# A nanobody against a fish interleukin

The target is an interleukin family protein from Clupeocephala, a group of bony fishes.

Target sequence: MFTTNLILGSLLLLVHCRSAVSRKVDCTERCCLFVENVPGKLKNLRVLFQDIKGYYEDNDDLESVLLDDGVFQNFKSRYGCHAVNDVLRFYRDTVLPAAMNDTLKNEQFKLSIDSIGQTFKTLMRDILACRNYFSCVEPFDIKNIVKSYNGMESKGMFKAMGELDVLFNYIEEYLASKRRRH

Starting nanobody, numbered sequentially along the chain: QVKLEESGGGSVQAGGSLRLSCAASGHISSTYSMGWFRQVPGKEREGVARIRSDDGSTWYADSVRDRFTISQDNAKNTVYLQMNSLKLEDTAIYYCTLKQPTPTNKYAKVRVWGQGTQVTVSS

Every structure and change in binding described here is predicted, not measured.

## CDR2 and the middle of CDR3

If R50H/W59R/Y107V is tested, it is expected to come out level with the starting design. In CDR2, H50 gives up arginine's salt bridge to the target's D58 for a hydrogen bond to its backbone, while R59 supplies a salt bridge where tryptophan only packed. In CDR3, valine loses Y107's hold on the target's F72, Y170 and E173 and settles against D165, V166 and N169 as the binder shifts. The trades may cancel, and the starting design remains the current lead.

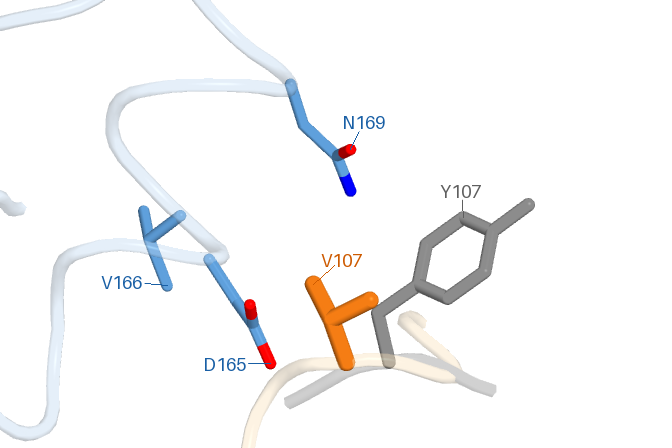
Y107V near the target's D165, V166 and N169, with the old binder overlaid on the new pose, the old side chain gray, the new one orange and target residues blue. Each close-up shows one of several predicted models, with close polar atoms joined by dashes; the discussion ignores those that don't recur across predictions.

N105I on the target: a probable wash. This CDR3 asparagine hydrogen-bonds to the target's D69 and Y170, whereas isoleucine can only rest against D68. New polar contacts elsewhere, including a salt bridge from the binder's K99 to the target's D60, may compensate. The lead is unchanged.

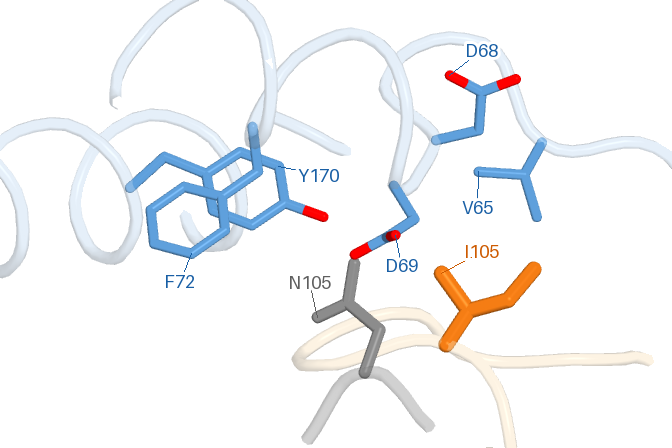
N105I among the target's V65, D68, D69, F72 and Y170.

Probably, R50Y leaves the binder holding the target about as tightly as before. The salt bridge to the target's D58 gives way to a hydrogen bond with E57, so a neutral polar side chain seems able to serve beside these acids. The replacement is not kept.

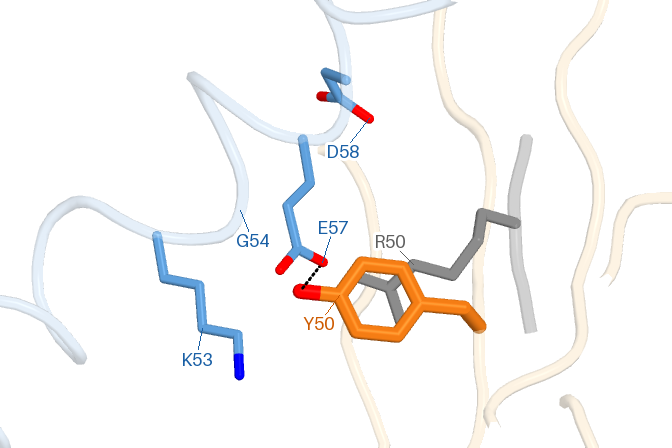
R50Y beside the target's K53, G54, E57 and D58.

## Along the CDR3 loop

With R50E/K99H/Y107M, the binder is predicted to bind far less tightly. No reliable pose emerges, so only the old contacts can guide us. Glutamate puts a negative charge where R50 paired with the target's D58, and methionine lacks the ring and hydroxyl Y107 used against the helix carrying E173. K99, in CDR3, only grazed the target's E57. The blame cannot be divided, and the lead stands.

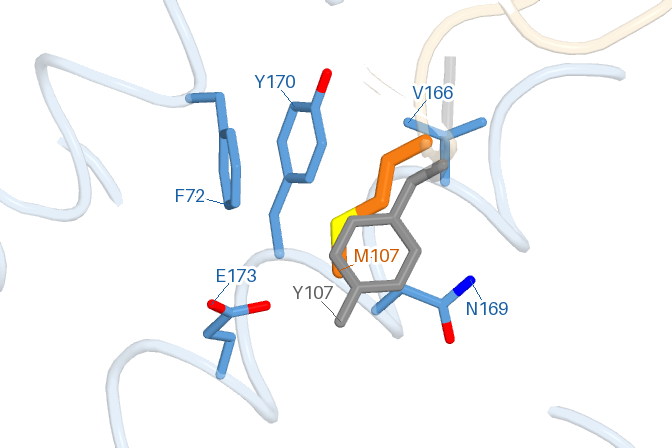
Y107M overlaid on the lead's pose, with the target's F72, V166, N169, Y170 and E173.

If Y107R/K109G/R111Y is introduced, predicted binding weakens sharply. Again the model cannot place the binder with confidence. Besides Y107's aromatic packing, the mutant removes the positive CDR3 side chains at 109 and 111, which lay loosely near the target's V65 and its acidic D60–E63 loop, respectively. Any of these losses could matter, and none of the replacements is kept.

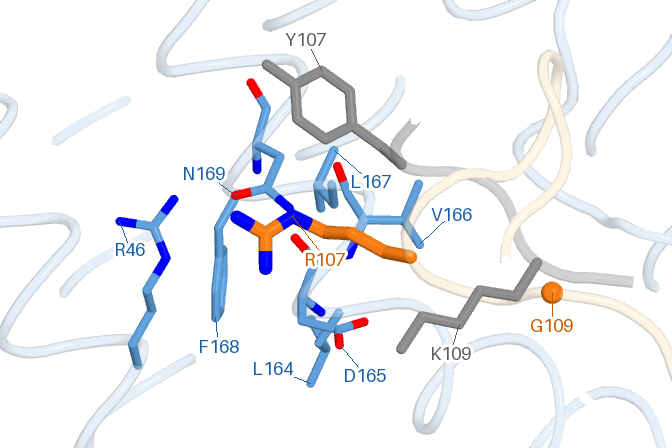
Y107R/K109G overlaid on the lead's pose, with the target's R46 and L164 through N169.

According to the prediction, R50Y/N105R makes the binder no better or worse at holding the target. Y50 now leans on the target's D58 without a salt bridge, and R105 abandons asparagine's hydrogen bonds and merely brushes V65. Added packing by the binder's F37 and W59 may offset this. The starting design is still the current lead.

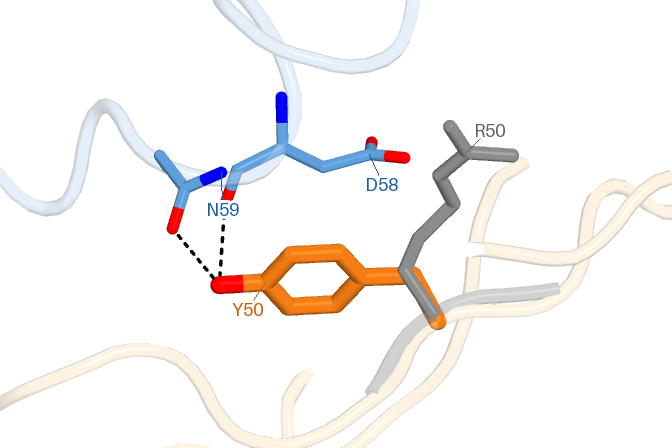
R50Y by the target's D58 and N59, with the old binder overlaid on the new pose.

If P103R/V110R is tested, it should come out ahead of the current lead. Both sites are in CDR3. Position 103 makes no lasting contact before or after, while R110 lies against the target's V65, which valine hardly reached. The longer side chain may help, as may extra positive charge near an acidic surface, though neither replacement is tried alone. This mutant becomes the current lead.

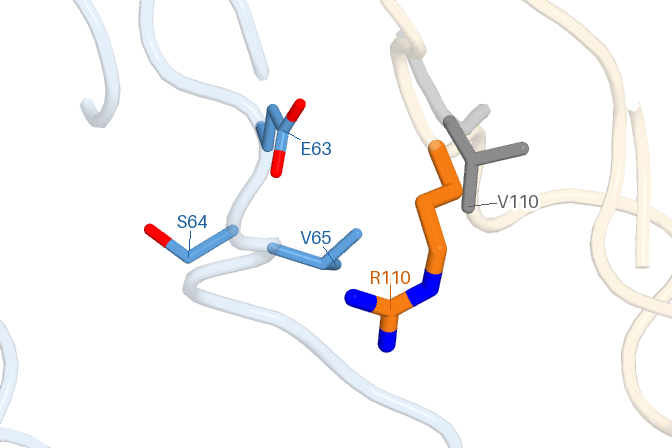
V110R next to the target's E63, S64 and V65.

## The K53–E57 helix and the D69 edge

R52Y/Q100I on the target: a probable improvement. In CDR2, R52 held a positive charge close to the target's K53. Tyrosine removes that likely repulsion, lies against the lysine and hydrogen-bonds to E57. The binder's Y32 and T102 also gain hydrogen bonds, to the target's E57 and D69 respectively. Position 100, in CDR3, stays out of steady contact, so Y52 is the easier explanation, although it is not isolated here. Both replacements join the lead.

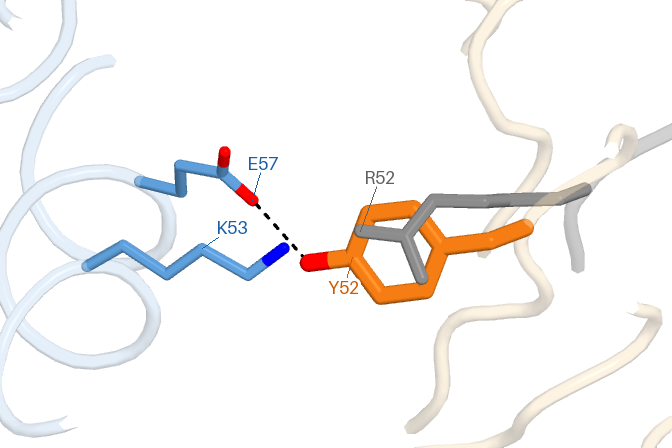
R52Y with the target's K53 and E57.

Probably, S30D/T102I/T104G leaves the binder gripping the target more tightly. The contacts do not explain why. Position 30, in CDR1, has no steady partner, and both CDR3 threonines lose hydrogen bonds to the target's D69. The framework's R45 regains a salt bridge to the target's D61, and N105 shifts its packing from F72 and Y170 toward D69. Glycine might let the loop settle differently. All three replacements carry forward.

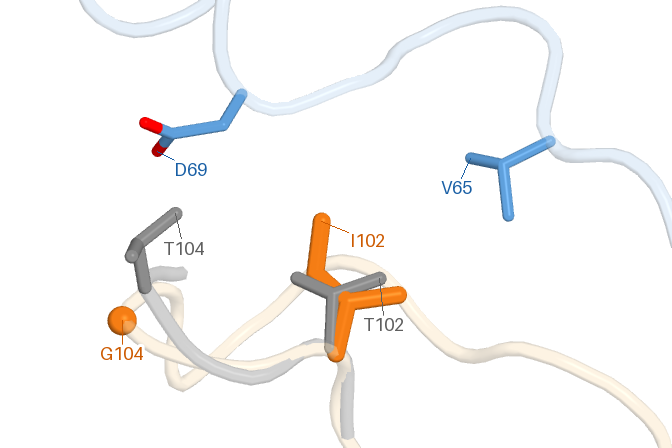
T102I/T104G near the target's V65 and D69.

## Positions 107 and 52

With Y107R/A108T, the binder appears, in the model, to bind much less tightly. There is no dependable pose to inspect. Arginine replaces the ring that sat against the target's F72, N169, Y170 and E173, and threonine adds bulk where CDR3's A108 lay just within reach of V65, L67, V166 and Y170. Lost packing and crowding are both plausible. The lead is unchanged.

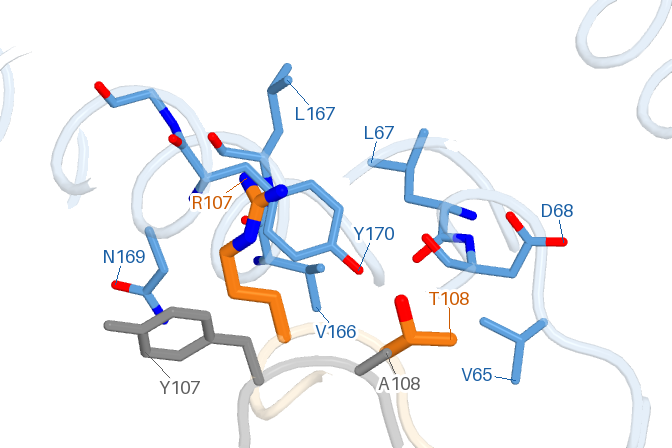
Y107R/A108T overlaid on the lead's pose, with target residues including V65, L67, V166, N169 and Y170.

If Y32H/Y52I is introduced, binding is expected to weaken. Both tyrosines, in CDR1 and CDR2, hydrogen-bonded to the target's E57. The shorter H32 scarcely reaches it, I52 loses steady contact altogether, and the binder's R50 drops its salt bridge to the same glutamate. Stripping E57 of partners is the likely cost, and the lead keeps its tyrosines.

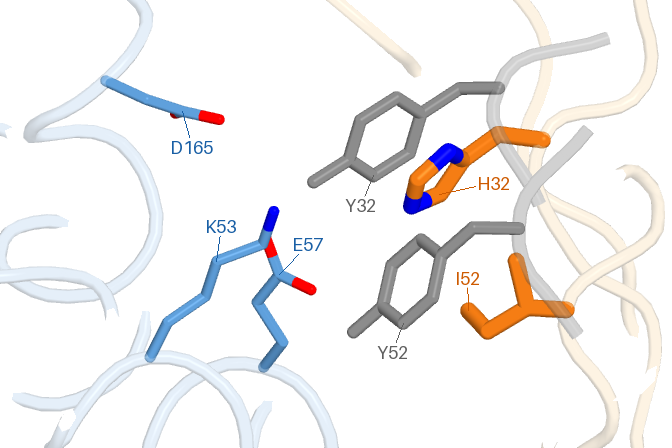
Y32H/Y52I with the target's K53, E57 and D165.

According to the prediction, Y107W makes the binder far worse at holding the target. Tryptophan touches the same target residues as tyrosine but loses the hydrogen bond to E173, and the binder's R45 parts from its salt bridge with D61. The missing hydroxyl may not be the whole story, since valine was tolerated in an earlier combination with a shifted pose. The larger ring may also seat poorly. Y107 stays.

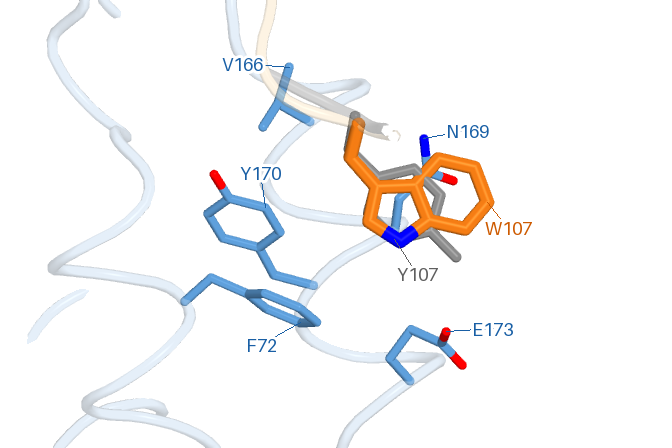
Y107W against the target's F72, V166, N169, Y170 and E173.

If Y52F is tested, it should fall behind the current lead. Only a hydroxyl is removed. The ring still meets the target's K53, and now G54 and E57, but cannot hydrogen-bond to E57. The binder shifts, and despite some new contacts it loses Y32's bond to E57 and the framework salt bridges from E44 and R45 to the target's K155 and D61. The hydroxyl seems to help set the whole pose, and Y52 stays.

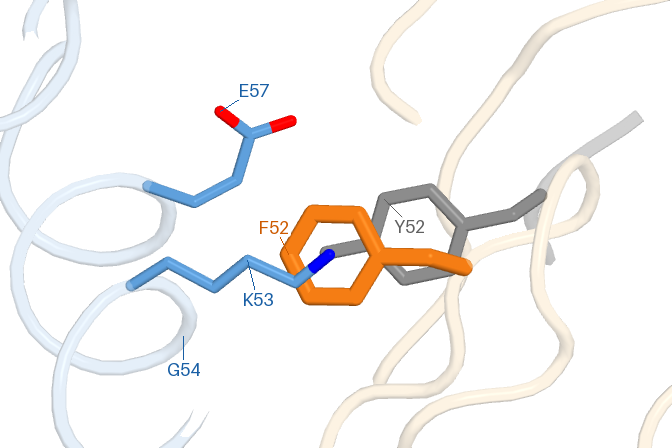
Y52F beside the target's K53, G54 and E57.

Y52F/N105V/Y107R on the target: a probable impairment, and a large one. F52 again lacks the bond to the target's E57, and V105 loses asparagine's contacts with D69 and Y170. In a shifted pose, R107 takes up those partners, forming a salt bridge with D69, but leaves F72 and E173. The binder's Y32, E44 and R45 lose their polar links too. An attractive new salt bridge apparently cannot repay all this, and the lead holds.

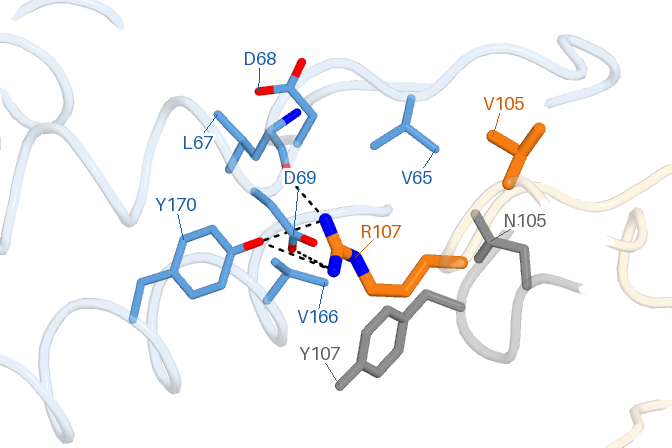
Y107R/N105V with the target's V65, L67, D68, D69, V166 and Y170, the old binder overlaid on the new pose.

Probably, K106H/Y107L/K109V leaves the binder with a far weaker grip. In the current lead, the CDR3 lysines K106 and K109 form salt bridges with the target's E173 and D165, flanking Y107. The mutant removes those charges along with the ring, and no trustworthy pose is found. This suggests the segment matters as a whole, and it stays as it was.

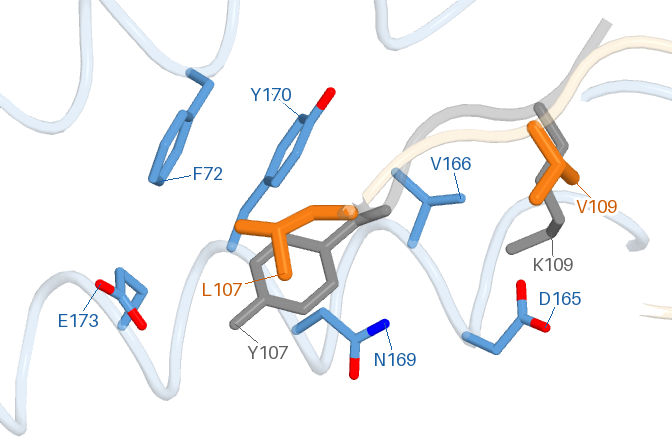
Y107L/K109V with the target's F72, D165, V166, N169, Y170 and E173.

With Y52W/N105R, the binder is predicted to bind less tightly. Tryptophan keeps both the packing against the target's K53 and a hydrogen bond to E57, but the pose moves and the binder's Y32 and E44 lose their polar links. R105 gives up D69 and Y170 to skim E63 and S64. N105R was tolerated in an earlier combination, so the bulkier ring is a suspect, though not a proven one. Neither replacement is kept.

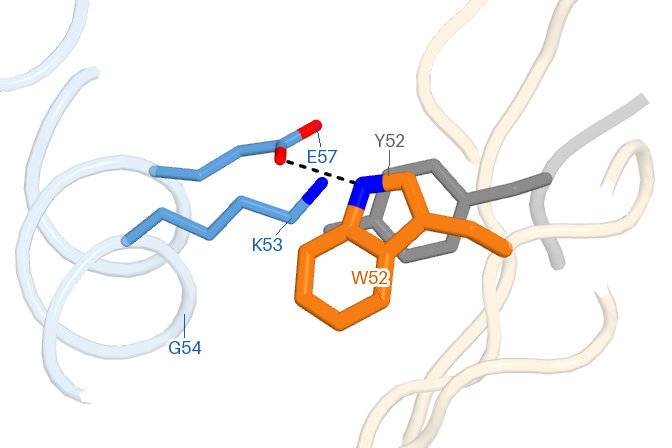
Y52W beside the target's K53, G54 and E57.

If Y52E/G104R is introduced, modelled binding weakens. Glutamate might seem a natural partner for the target's K53, but it makes no lasting contact, perhaps because E57 repels it. R104, like glycine, only grazes the target's D69. The binder's Y32, R45 and K109 also lose polar contacts, and the lead is unchanged.

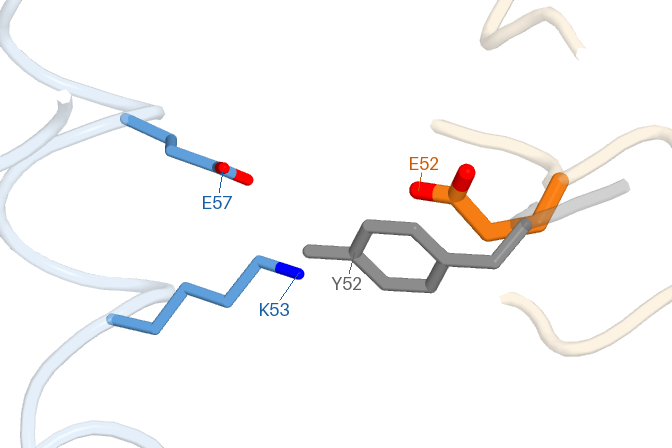
Y52E with the target's K53 and E57.

## The surface around D58

According to the prediction, W59T makes the binder better at holding the target. This CDR2 tryptophan rested on the target's D58, while threonine has no steady contact. The framework gains instead: G47 forms a backbone-to-backbone hydrogen bond with D58, and R45 presses against the target's D61. Removing the bulky ring may let the surfaces come closer. This mutant becomes the current lead.

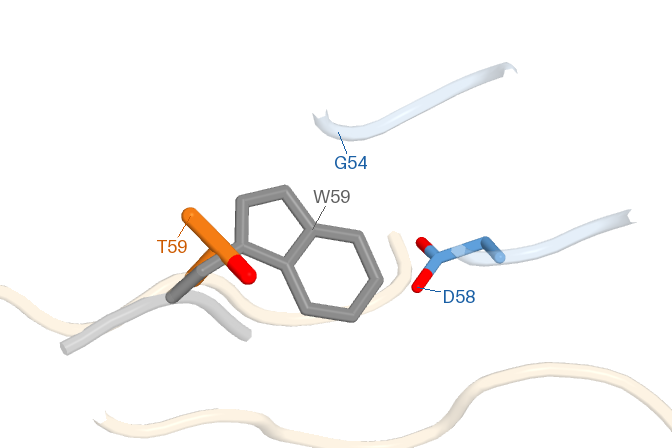
W59T near the target's G54 and D58.

## What this target wants

The best design carries S30D/R52Y/W59T/Q100I/T102I/P103R/T104G/V110R. It is predicted to bind far better than the starting nanobody, with a confidently modelled interface.

Final sequence: QVKLEESGGGSVQAGGSLRLSCAASGHISDTYSMGWFRQVPGKEREGVARIYSDDGSTTYADSVRDRFTISQDNAKNTVYLQMNSLKLEDTAIYYCTLKIPIRGNKYAKRRVWGQGTQVTVSS

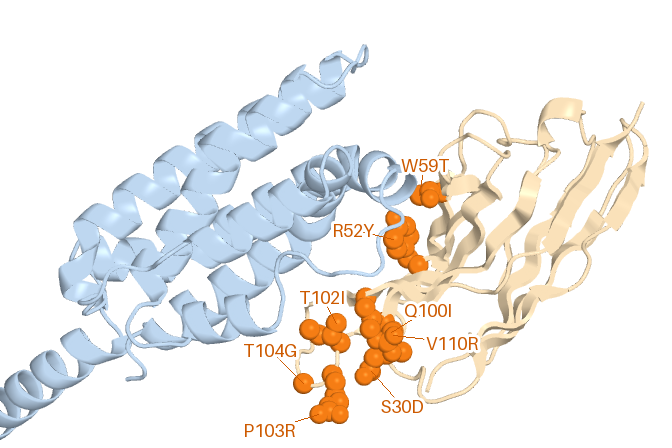
The final complex, with the target pale blue, the binder pale orange and side chains that differ from the start as orange spheres.

The predictions favor tyrosine at binder positions 52 and 107, where a ring packs against a helix and a hydroxyl reaches a glutamate, the target's E57 or E173. Y32 adds support at E57. Even conservative replacements, Y52F and Y107W, lower predicted binding.

Around these anchors, the favored design meets the target's acids with positive side chains: R50 at E57 and D58, K106 at E173, K109 at D165 and R45 at D61. The framework contributes further through F37, G47 and W113 along the target's D58–E63 stretch, and through E44 at its K155. A small threonine is preferred to tryptophan at 59. Positions 50 and 105 look more forgiving, at least in the starting design, although N105 keeps its hydrogen bonds to the target's D69 and Y170 in the final one.

The predictions argue against leaving the target's E57 without partners, adding bulk at 107, or stripping that tyrosine together with the positive charges near it. They also lean against either charge at 52, where the target's K53 and E57 sit side by side.